The first thing to notice on this target is its lone tyrosine. The chain has no other aromatic residue of the phenylalanine, tyrosine or tryptophan kind, and this one sits on a helix among leucines and alanines that also face the binder. The target is a STAS domain-containing protein from Pseudogulbenkiania, and the binder is a 76-residue minibinder. Poses and binding changes alike were computed with a structure model; nothing here was measured in a lab.

Target sequence: MNDTAASSRLQLSGRIDMDSAAAQLAQLKRQLNGSAAQEIDLSGVTASDSAALALLLELVRHGRQGGRVLRIGTLPPTLASLARLYGLDELLQGPSGNLS

Starting binder: SKEKLKKAFKFGEAANKKGPSSNTLSELLGLVKKLGSISKLPPQEKQYQKLEKLAEAGDEEAFKKEFKKIIREFLQ

The two are predicted to dock like this:
């Protein structure tokens, strides 16, 4: 069974907008600091705007400042399209994630 | 910073007749502003001003280059 999966991934879900981003970010930083998570999973996010991208970028930065290289998991289709349109996909996933 | 965003939206409306990328520039500027709202180490004010100048000039290539530079530095 995959009981240890919860400690290896930081799970995001639901709606992320600027009204909720600060509280969600604080909660996720606490979870990150208390776990061994190495990947951010956004598959459950129903993003409505670029607030989700901003939250994601800050999480990656926060992890790096703590000495942790977080990998970005699969983005929901609308968020993935937005990241690609903005040219952020290579900054978030391309260079580090697929090079093995 | 909301007034700067409104100005970018007005520029985007006028530039809409030039092409669809003008809406994208205001959205990119909005993303940088959102990073400033939630980060302990926000982008510097001179970087915001440079992006705004480039958007007002309609210089999409320079804007996107500066935008990516800001994001790379943020992730450092």
């Amino acid at each position: 069974m995959n009981d240890t999966a919860a400690s290896s991934r930081l799970q995001l879900s639901g709606r992320i907008d600027m009204d909720s981003a600060a509280a969600q970010l604080a909660q996720l930083k606490r979870q990150l600091n208390g776990s061994a998570a190495q990947e951010i999973d956004l598959s459950g996010v129903t993003a409505s705007d670029s607030a989700a991208l901003a939250l994601l970028l800050e999480l990656v930065r926060h992890g790096r400042q703590g000495g942790r290289v977080l990998r970005i998991g699969t983005l929901p289709p609308t968020l993935a399209s937005l990241a690609r349109l903005y040219g952020l996909d290579e900054l978030l996933q391309g260079p580090s994630g697929n090079l093995s | 910073s909301k007034e700067k965003l409104k100005k970018a939206f007005k520029f985007g409306e006028a530039a809409n007749k030039k092409g669809p990328s003008s809406n994208t520039l205001s959205e990119l500027l909005g993303l940088v502003k959102k990073l400033g709202s939630i980060s302990k180490l926000p982008p510097q004010e001179k970087q915001y001003q440079k992006l705004e100048k480039l958007a007002e000039a309609g210089d999409e290539e320079a804007f996107k280059k500066e935008f990516k530079k800001i994001i790379r530095e943020f992730l450092q």

That tyrosine is Y86. In the starting design, helices 2 and 4 of the binder made nearly all the contacts. On helix 2, E27 hydrogen-bonded to Y86 and packed against it, L28 packed there too, and L31, L35 and I38 covered greasy target residues including L53, A54 and L57. On helix 4, F67, I71, F74 and L75 covered target residues such as L57, V60, L88 and L91. Each candidate below was built on the running best, and replaced it only if predicted to bind better.

### Candidate 1: L31V

L31, on binder helix 2, packed against L53 and A54 of the target. Swap in L31V and the binder was predicted to end up much weaker, so the starting design stayed the running best. V31 kept A54 and met S50, but lost L53, and E27 stopped packing on Y86. Valine is shorter than leucine, so it probably filled this greasy spot less well.

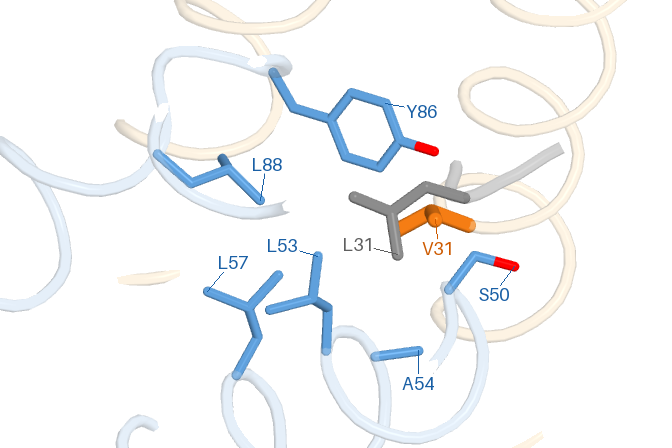
Close-up of L31V, with the old side chain in gray, the new one in orange and target residues S50, L53, A54, L57, Y86 and L88 in blue. Throughout, dashed lines are the polar contacts of just the one model drawn; the text goes by what most predictions agree on, which may be fewer bonds.

### Candidate 2: K34R, I38S, K40R

On helix 2, K34 packed on target M18 and A51 and hydrogen-bonded to S50, while I38 packed on L25, A54 and E58. K40, in the loop that follows, had no lasting contact. Predicted call on the three edits: a sharp reduction in binding. The running best was unchanged. The binder shifted on the target, R34 held nothing steadily, and S38 and R40 only grazed R61 and Q65. P20 gained L85, but E27 lost its hydrogen bond to Y86 and L41 came off R61. Small, polar serine is a poor stand-in for isoleucine on a greasy surface, though the edits came together and can't be separated.

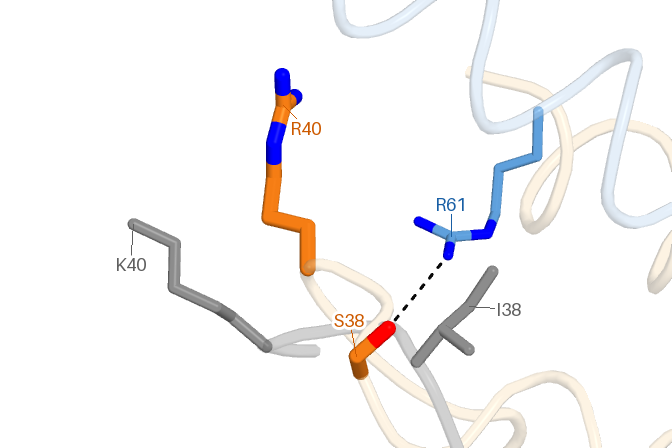
Close-up of I38S and K40R near target R61, with the old binder laid onto the new pose.

### Candidate 3: K4R

K4, on helix 1, touched nothing on the target. Against the target, the K4R form was predicted to perform on a par with the running best, and it was not carried forward. R4 touched nothing either. Both side chains are positively charged and neither reached the interface, which probably explains the flat result.

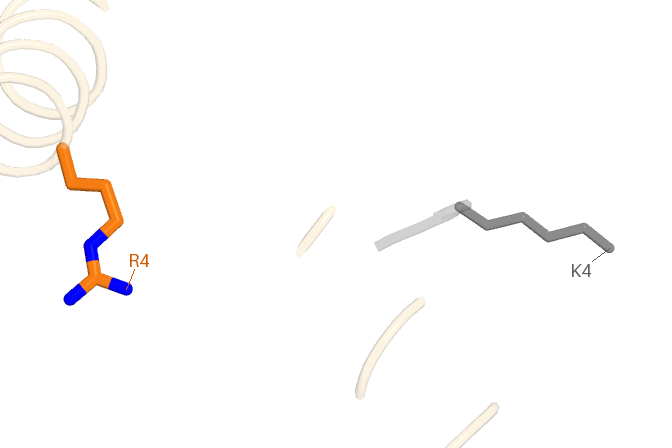
Close-up of K4R, with the old binder laid onto the new pose and no target residue close enough to be drawn.

### Candidate 4: L28V

L28, on helix 2, packed against Y86. For the binder in complex with the target, L28V was predicted to be an affinity-reducing change, and the running best stayed put. V28 still packed on Y86, F63 and K64 joined it there, and L31 gained S50. But E27 lost both its hydrogen bond and its packing on Y86. The shorter valine probably covered the tyrosine less fully.

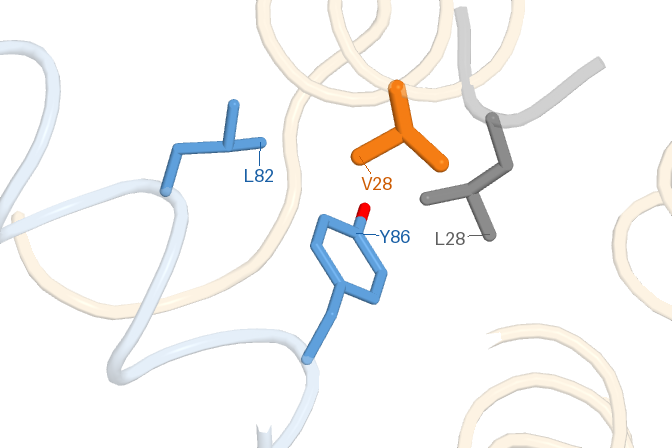
Close-up of L28V with target residues L82 and Y86.

### Candidate 5: I38Y, F67Y, L75D

I38 packed on target L25, A54 and E58. On helix 4, F67 packed on L88, and L75 on L57 and V60. Following these three edits, the binder was predicted to bind the target far less tightly, leaving the running best as it was. The model gave no pose reliable enough to read new contacts from. Aspartate's charge is a likely burden beside L57 and V60, but the edits weren't tested apart.

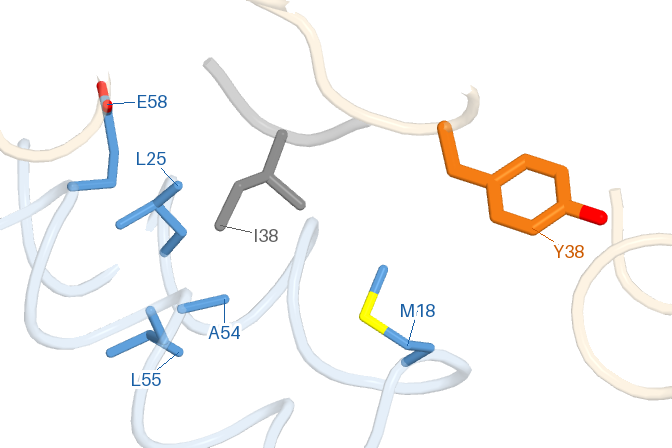
Close-up of I38Y, laid onto the earlier design's pose, with target residues M18, L25, A54, L55 and E58.

### Candidate 6: L75F

This edit took L75 alone, the helix 4 leucine on target L57 and V60. Binding was evaluated computationally for L75F, which was predicted to hurt it badly; the running best held. F75 kept both contacts and added R64, and L31 gained S50. Meanwhile L41 lost R61, K68 lost its salt bridge with E90, and I71 lost L57. The bulkier ring may have pushed its neighbors out of place.

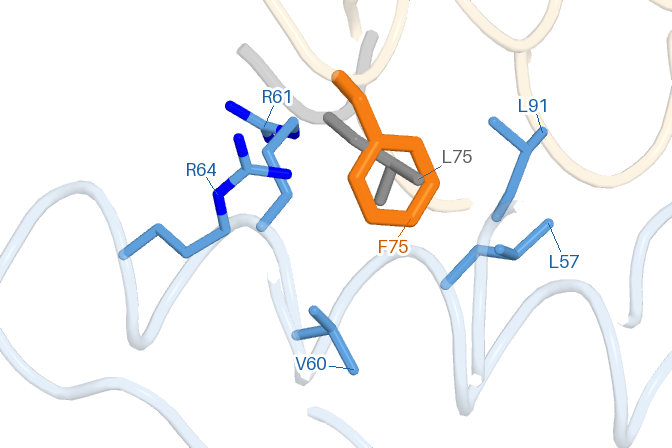
Close-up of L75F with target residues L57, V60, R61, R64 and L91.

### Candidate 7: F74W

F74, near the end of helix 4, packed on target L57, E58 and R61. Swap in F74W and the binder was predicted to end up weaker, so it was set aside. W74 packed on the same three residues and L75 gained R61, while K68 lost its salt bridge with E90. The contacts explain little here; tryptophan's extra size may simply have fitted less well.

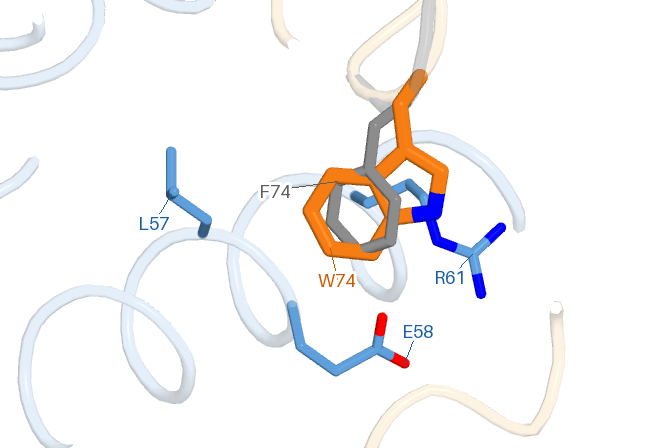
Close-up of F74W with target residues L57, E58 and R61.

### Candidate 8: E27P, L28I, L35R

All three positions are on helix 2. E27 and L28 both worked on Y86, and L35 packed on A54 and L57. Predicted call: this set strongly reduces binding, and the running best stood. The binder settled in a different pose, with P27 on target M18, S50 and A51, and I28 on L53 and A54. R35 packed against R61, and two positive charges that close probably repelled each other. How much each edit cost is unknown.

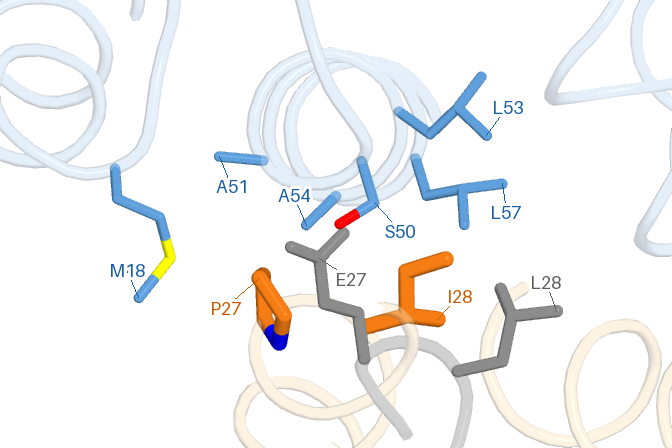
Close-up of E27P and L28I, with the old binder laid onto the new pose and target residues M18, S50, A51, L53, A54 and L57.

### Candidate 9: L31R, P42D, F67I

L31 packed on target L53 and A54, and F67 on L88; P42, in the loop after helix 2, had no steady contact. Against the target, this triple form was predicted to perform far worse than the running best, which stayed in place. No dependable pose came out, so new contacts can't be described. A charged arginine suits the greasy L53 and A54 poorly, which may be part of the reason.

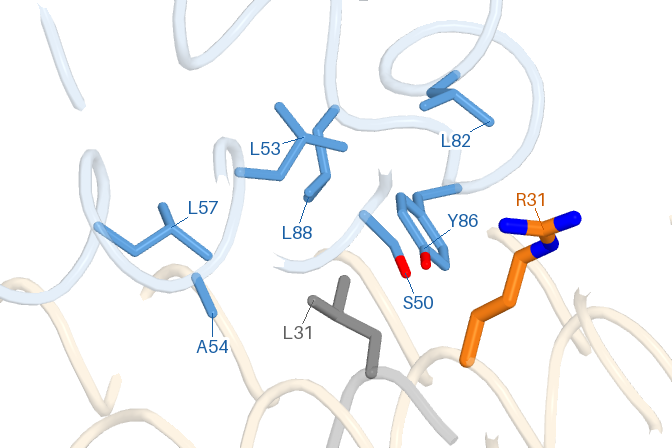
Close-up of L31R with target residues S50, L53, A54, L57, L82, Y86 and L88.

### Candidate 10: E27A, F67W, R72M

E27 hydrogen-bonded to Y86 and packed on it, F67 packed on L88, and R72, also on helix 4, packed on L91. For the binder in complex with the target, this variant was predicted to be a strongly affinity-reducing change, and was not kept. W67 stayed on L88 and its side chain hydrogen-bonded to the backbone of Y86. A27 still packed on Y86, but M72 only brushed L91, L31 lost L53 and I38 lost L25. Alanine can't make the side-chain hydrogen bond that E27 made, a plausible share of the loss.

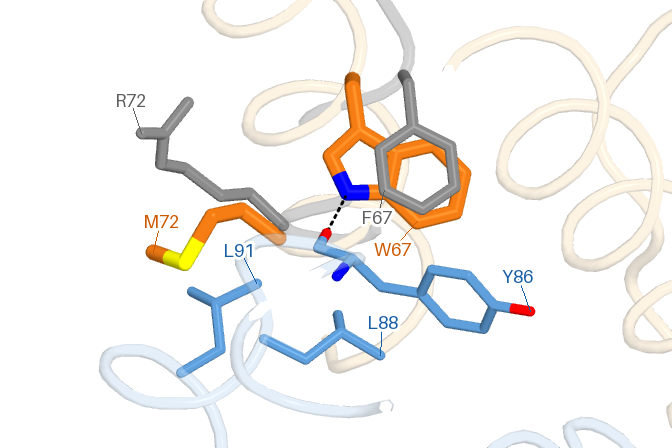
Close-up of F67W and R72M with target residues Y86, L88 and L91.

### Candidate 11: L31V, K34G, A62G

L31V returned here with two companions. L31 packed on target L53 and A54, K34 packed on M18 and A51 and hydrogen-bonded to S50, and A62 on helix 4 touched nothing. Following these edits, the binder was predicted to bind the target less tightly, and the running best remained. The pose shifted. V31 met S50, L53 and A54, G34 just grazed A54, and G62 touched nothing. L5 gained M18, T24 gained Y86, and K64 hydrogen-bonded to the backbone of L85, but E27 lost Y86 altogether. Glycine has no side chain with which to replace K34's bond to S50, though the blame can't be divided.

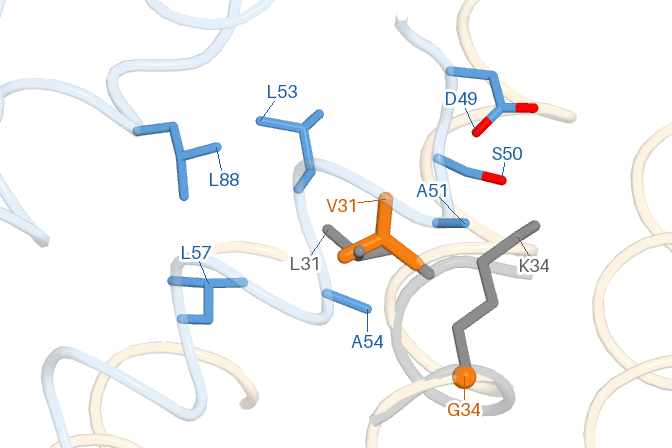
Close-up of L31V and K34G with target residues D49, S50, A51, L53, A54, L57 and L88.

### Candidate 12: E27Y

E27 was the helix 2 residue that both hydrogen-bonded to and packed on Y86. Binding was evaluated in the model for E27Y, which was predicted to hurt it severely, so the edit was dropped. The pose shifted and Y27 held no steady contact. K6 formed a salt bridge with D19, and F9 packed on M18 and D49, but L31 lost L53 and K34 lost both M18 and S50. The larger tyrosine probably didn't fit where glutamate had.

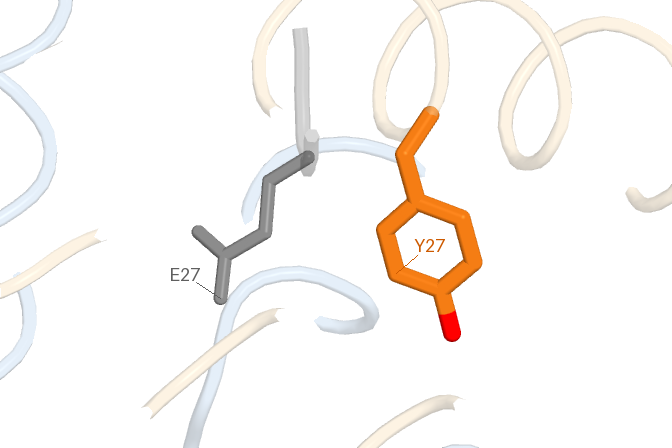
Close-up of E27Y, with the old binder laid onto the new pose and no target residue close enough to be drawn.

### Candidate 13: L31I, I71L, F74R

L31 packed on target L53 and A54, I71 on L57, L88 and L91, and F74 on L57, E58 and R61. Swap in all three edits and the binder was predicted to end up much weaker; the running best was untouched. The pose was too uncertain to read. Arginine at 74 would put a positive charge near the target's own R61, one likely problem among edits that weren't separated.

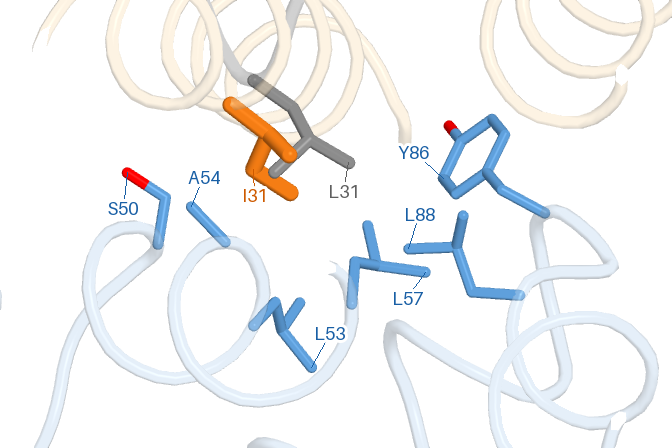
Close-up of L31I with target residues S50, L53, A54, L57, Y86 and L88.

### Candidate 14: L28E, K34G, L41D

L28 packed on Y86, K34 packed on M18 and A51 and hydrogen-bonded to S50, and L41, in the loop, packed on R61. Predicted call: the set does next to nothing to binding, so it was not carried forward. E28 still packed on Y86 and D41 on R61, while G34 held nothing. F9 moved onto M18 and A51, and L31 gained L57. Greasy F9 may have made up for what K34 gave away.

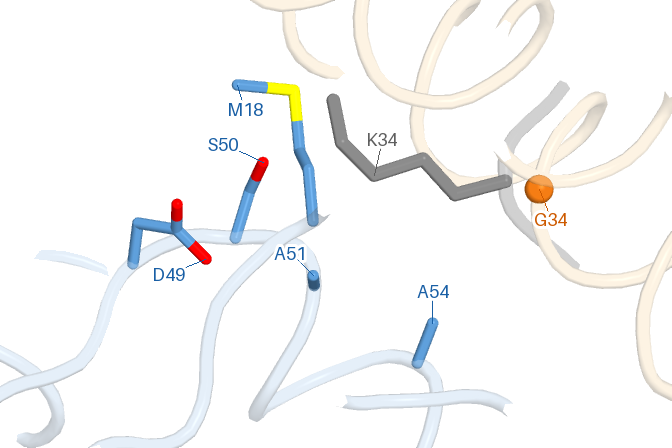
Close-up of K34G with target residues M18, D49, S50, A51 and A54.

### Candidate 15: F74V

F74 packed on target L57, E58 and R61. Against the target, the F74V form was predicted to perform far worse than the running best, still the starting design. V74 only grazed R61. Valine is much smaller and has no ring, so it probably left this patch largely uncovered.

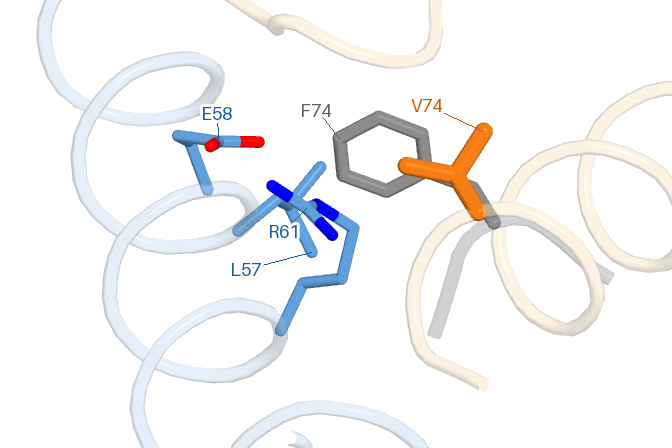
Close-up of F74V with target residues L57, E58 and R61.

### Candidate 16: L28M

L28 packed on Y86. For the binder in complex with the target, L28M was predicted to be an affinity-enhancing change, and it became the new running best. M28 stayed on Y86, T24 gained L85 and Y86, and L31 gained S50. Methionine is long, flexible and greasy, which probably suits packing on a tyrosine.

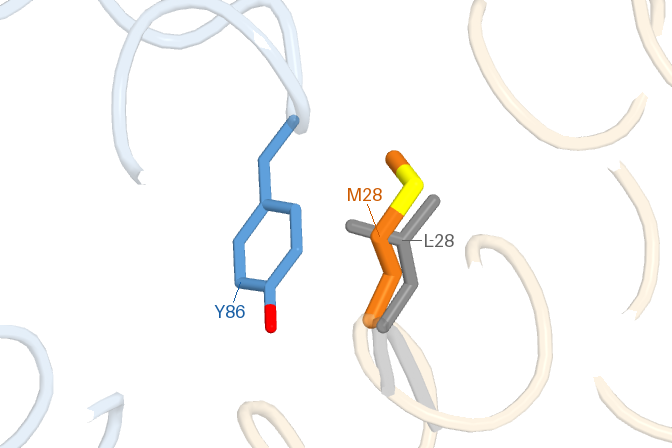
Close-up of L28M with target residue Y86.

### Candidate 17: K4R, L35I, K68Y

These edits were added to L28M. K4 touched nothing, L35 packed on A54 and L57, and K68, on helix 4, made a salt bridge with E90. Following them, the binder was predicted to bind the target more tightly, and all three were carried forward. R4 still touched nothing and I35 kept L35's contacts. Y68 gave up the salt bridge, but its side chain hydrogen-bonded to the backbone of Y86 and it packed on G87 and L88. I38 gained M18 and A21 while losing L25, and K34 lost A51. Tyrosine can both pack and hydrogen-bond, a likely contributor, but the gain belongs to the set.

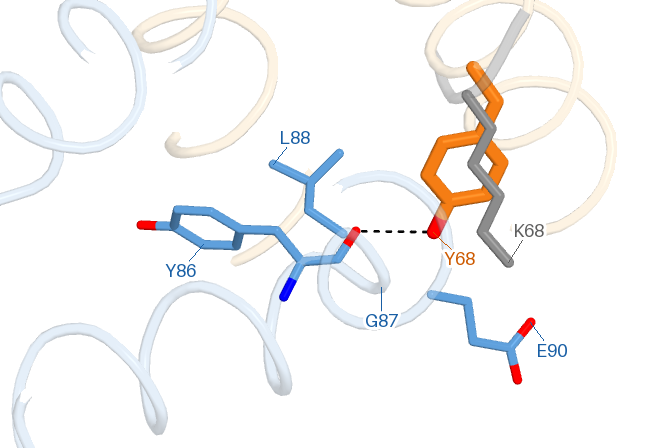
Close-up of K68Y with target residues Y86, G87, L88 and E90.

### Where it ended up

The best design overall was this last one, carrying K4R, L28M, L35I and K68Y, and predicted to bind far more tightly than the start.

Final binder: SKERLKKAFKFGEAANKKGPSSNTLSEMLGLVKKIGSISKLPPQEKQYQKLEKLAEAGDEEAFKKEFYKIIREFLQ

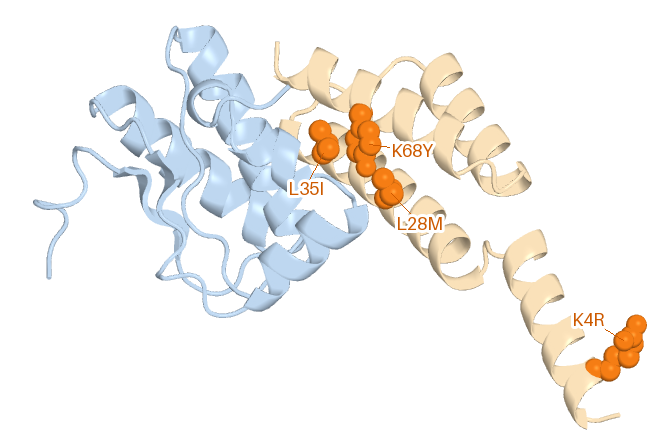
The whole final complex, with the target in pale blue, the binder in pale orange and the side chains that differ from the start as orange spheres.

### What this target wants from a binder

The predictions favor a two-helix grip. Around Y86, they favor glutamate at 27, since tyrosine there was costly and alanine and proline appeared only in losing sets. At 28 they favor a long, flexible greasy side chain: methionine beat leucine, and valine fell short. Glutamate at 28 was tolerated in a neutral set. Tyrosine at 68 looks promising, but was never tested alone.

Over the greasy L53, A54 and L57, leucine is the safest choice at 31, because valine alone cost a lot. Position 35 accepted isoleucine in a winning set, and 38 is best left as isoleucine, since serine and tyrosine appeared only in losing sets. K34's bond to S50 looks useful rather than essential, as glycine there appeared in both a losing set and a neutral one.

On helix 4, keep phenylalanine at 74, where tryptophan was worse and valine much worse, and leucine at 75, where phenylalanine was much worse. F67 is best kept too, though its replacements were only tried in company. Avoid shortening the greasy side chains at 28, 31 and 74, and be wary of adding positive charge near the target's R61. Position 4 lies away from the interface, and changing it alone made no predicted difference.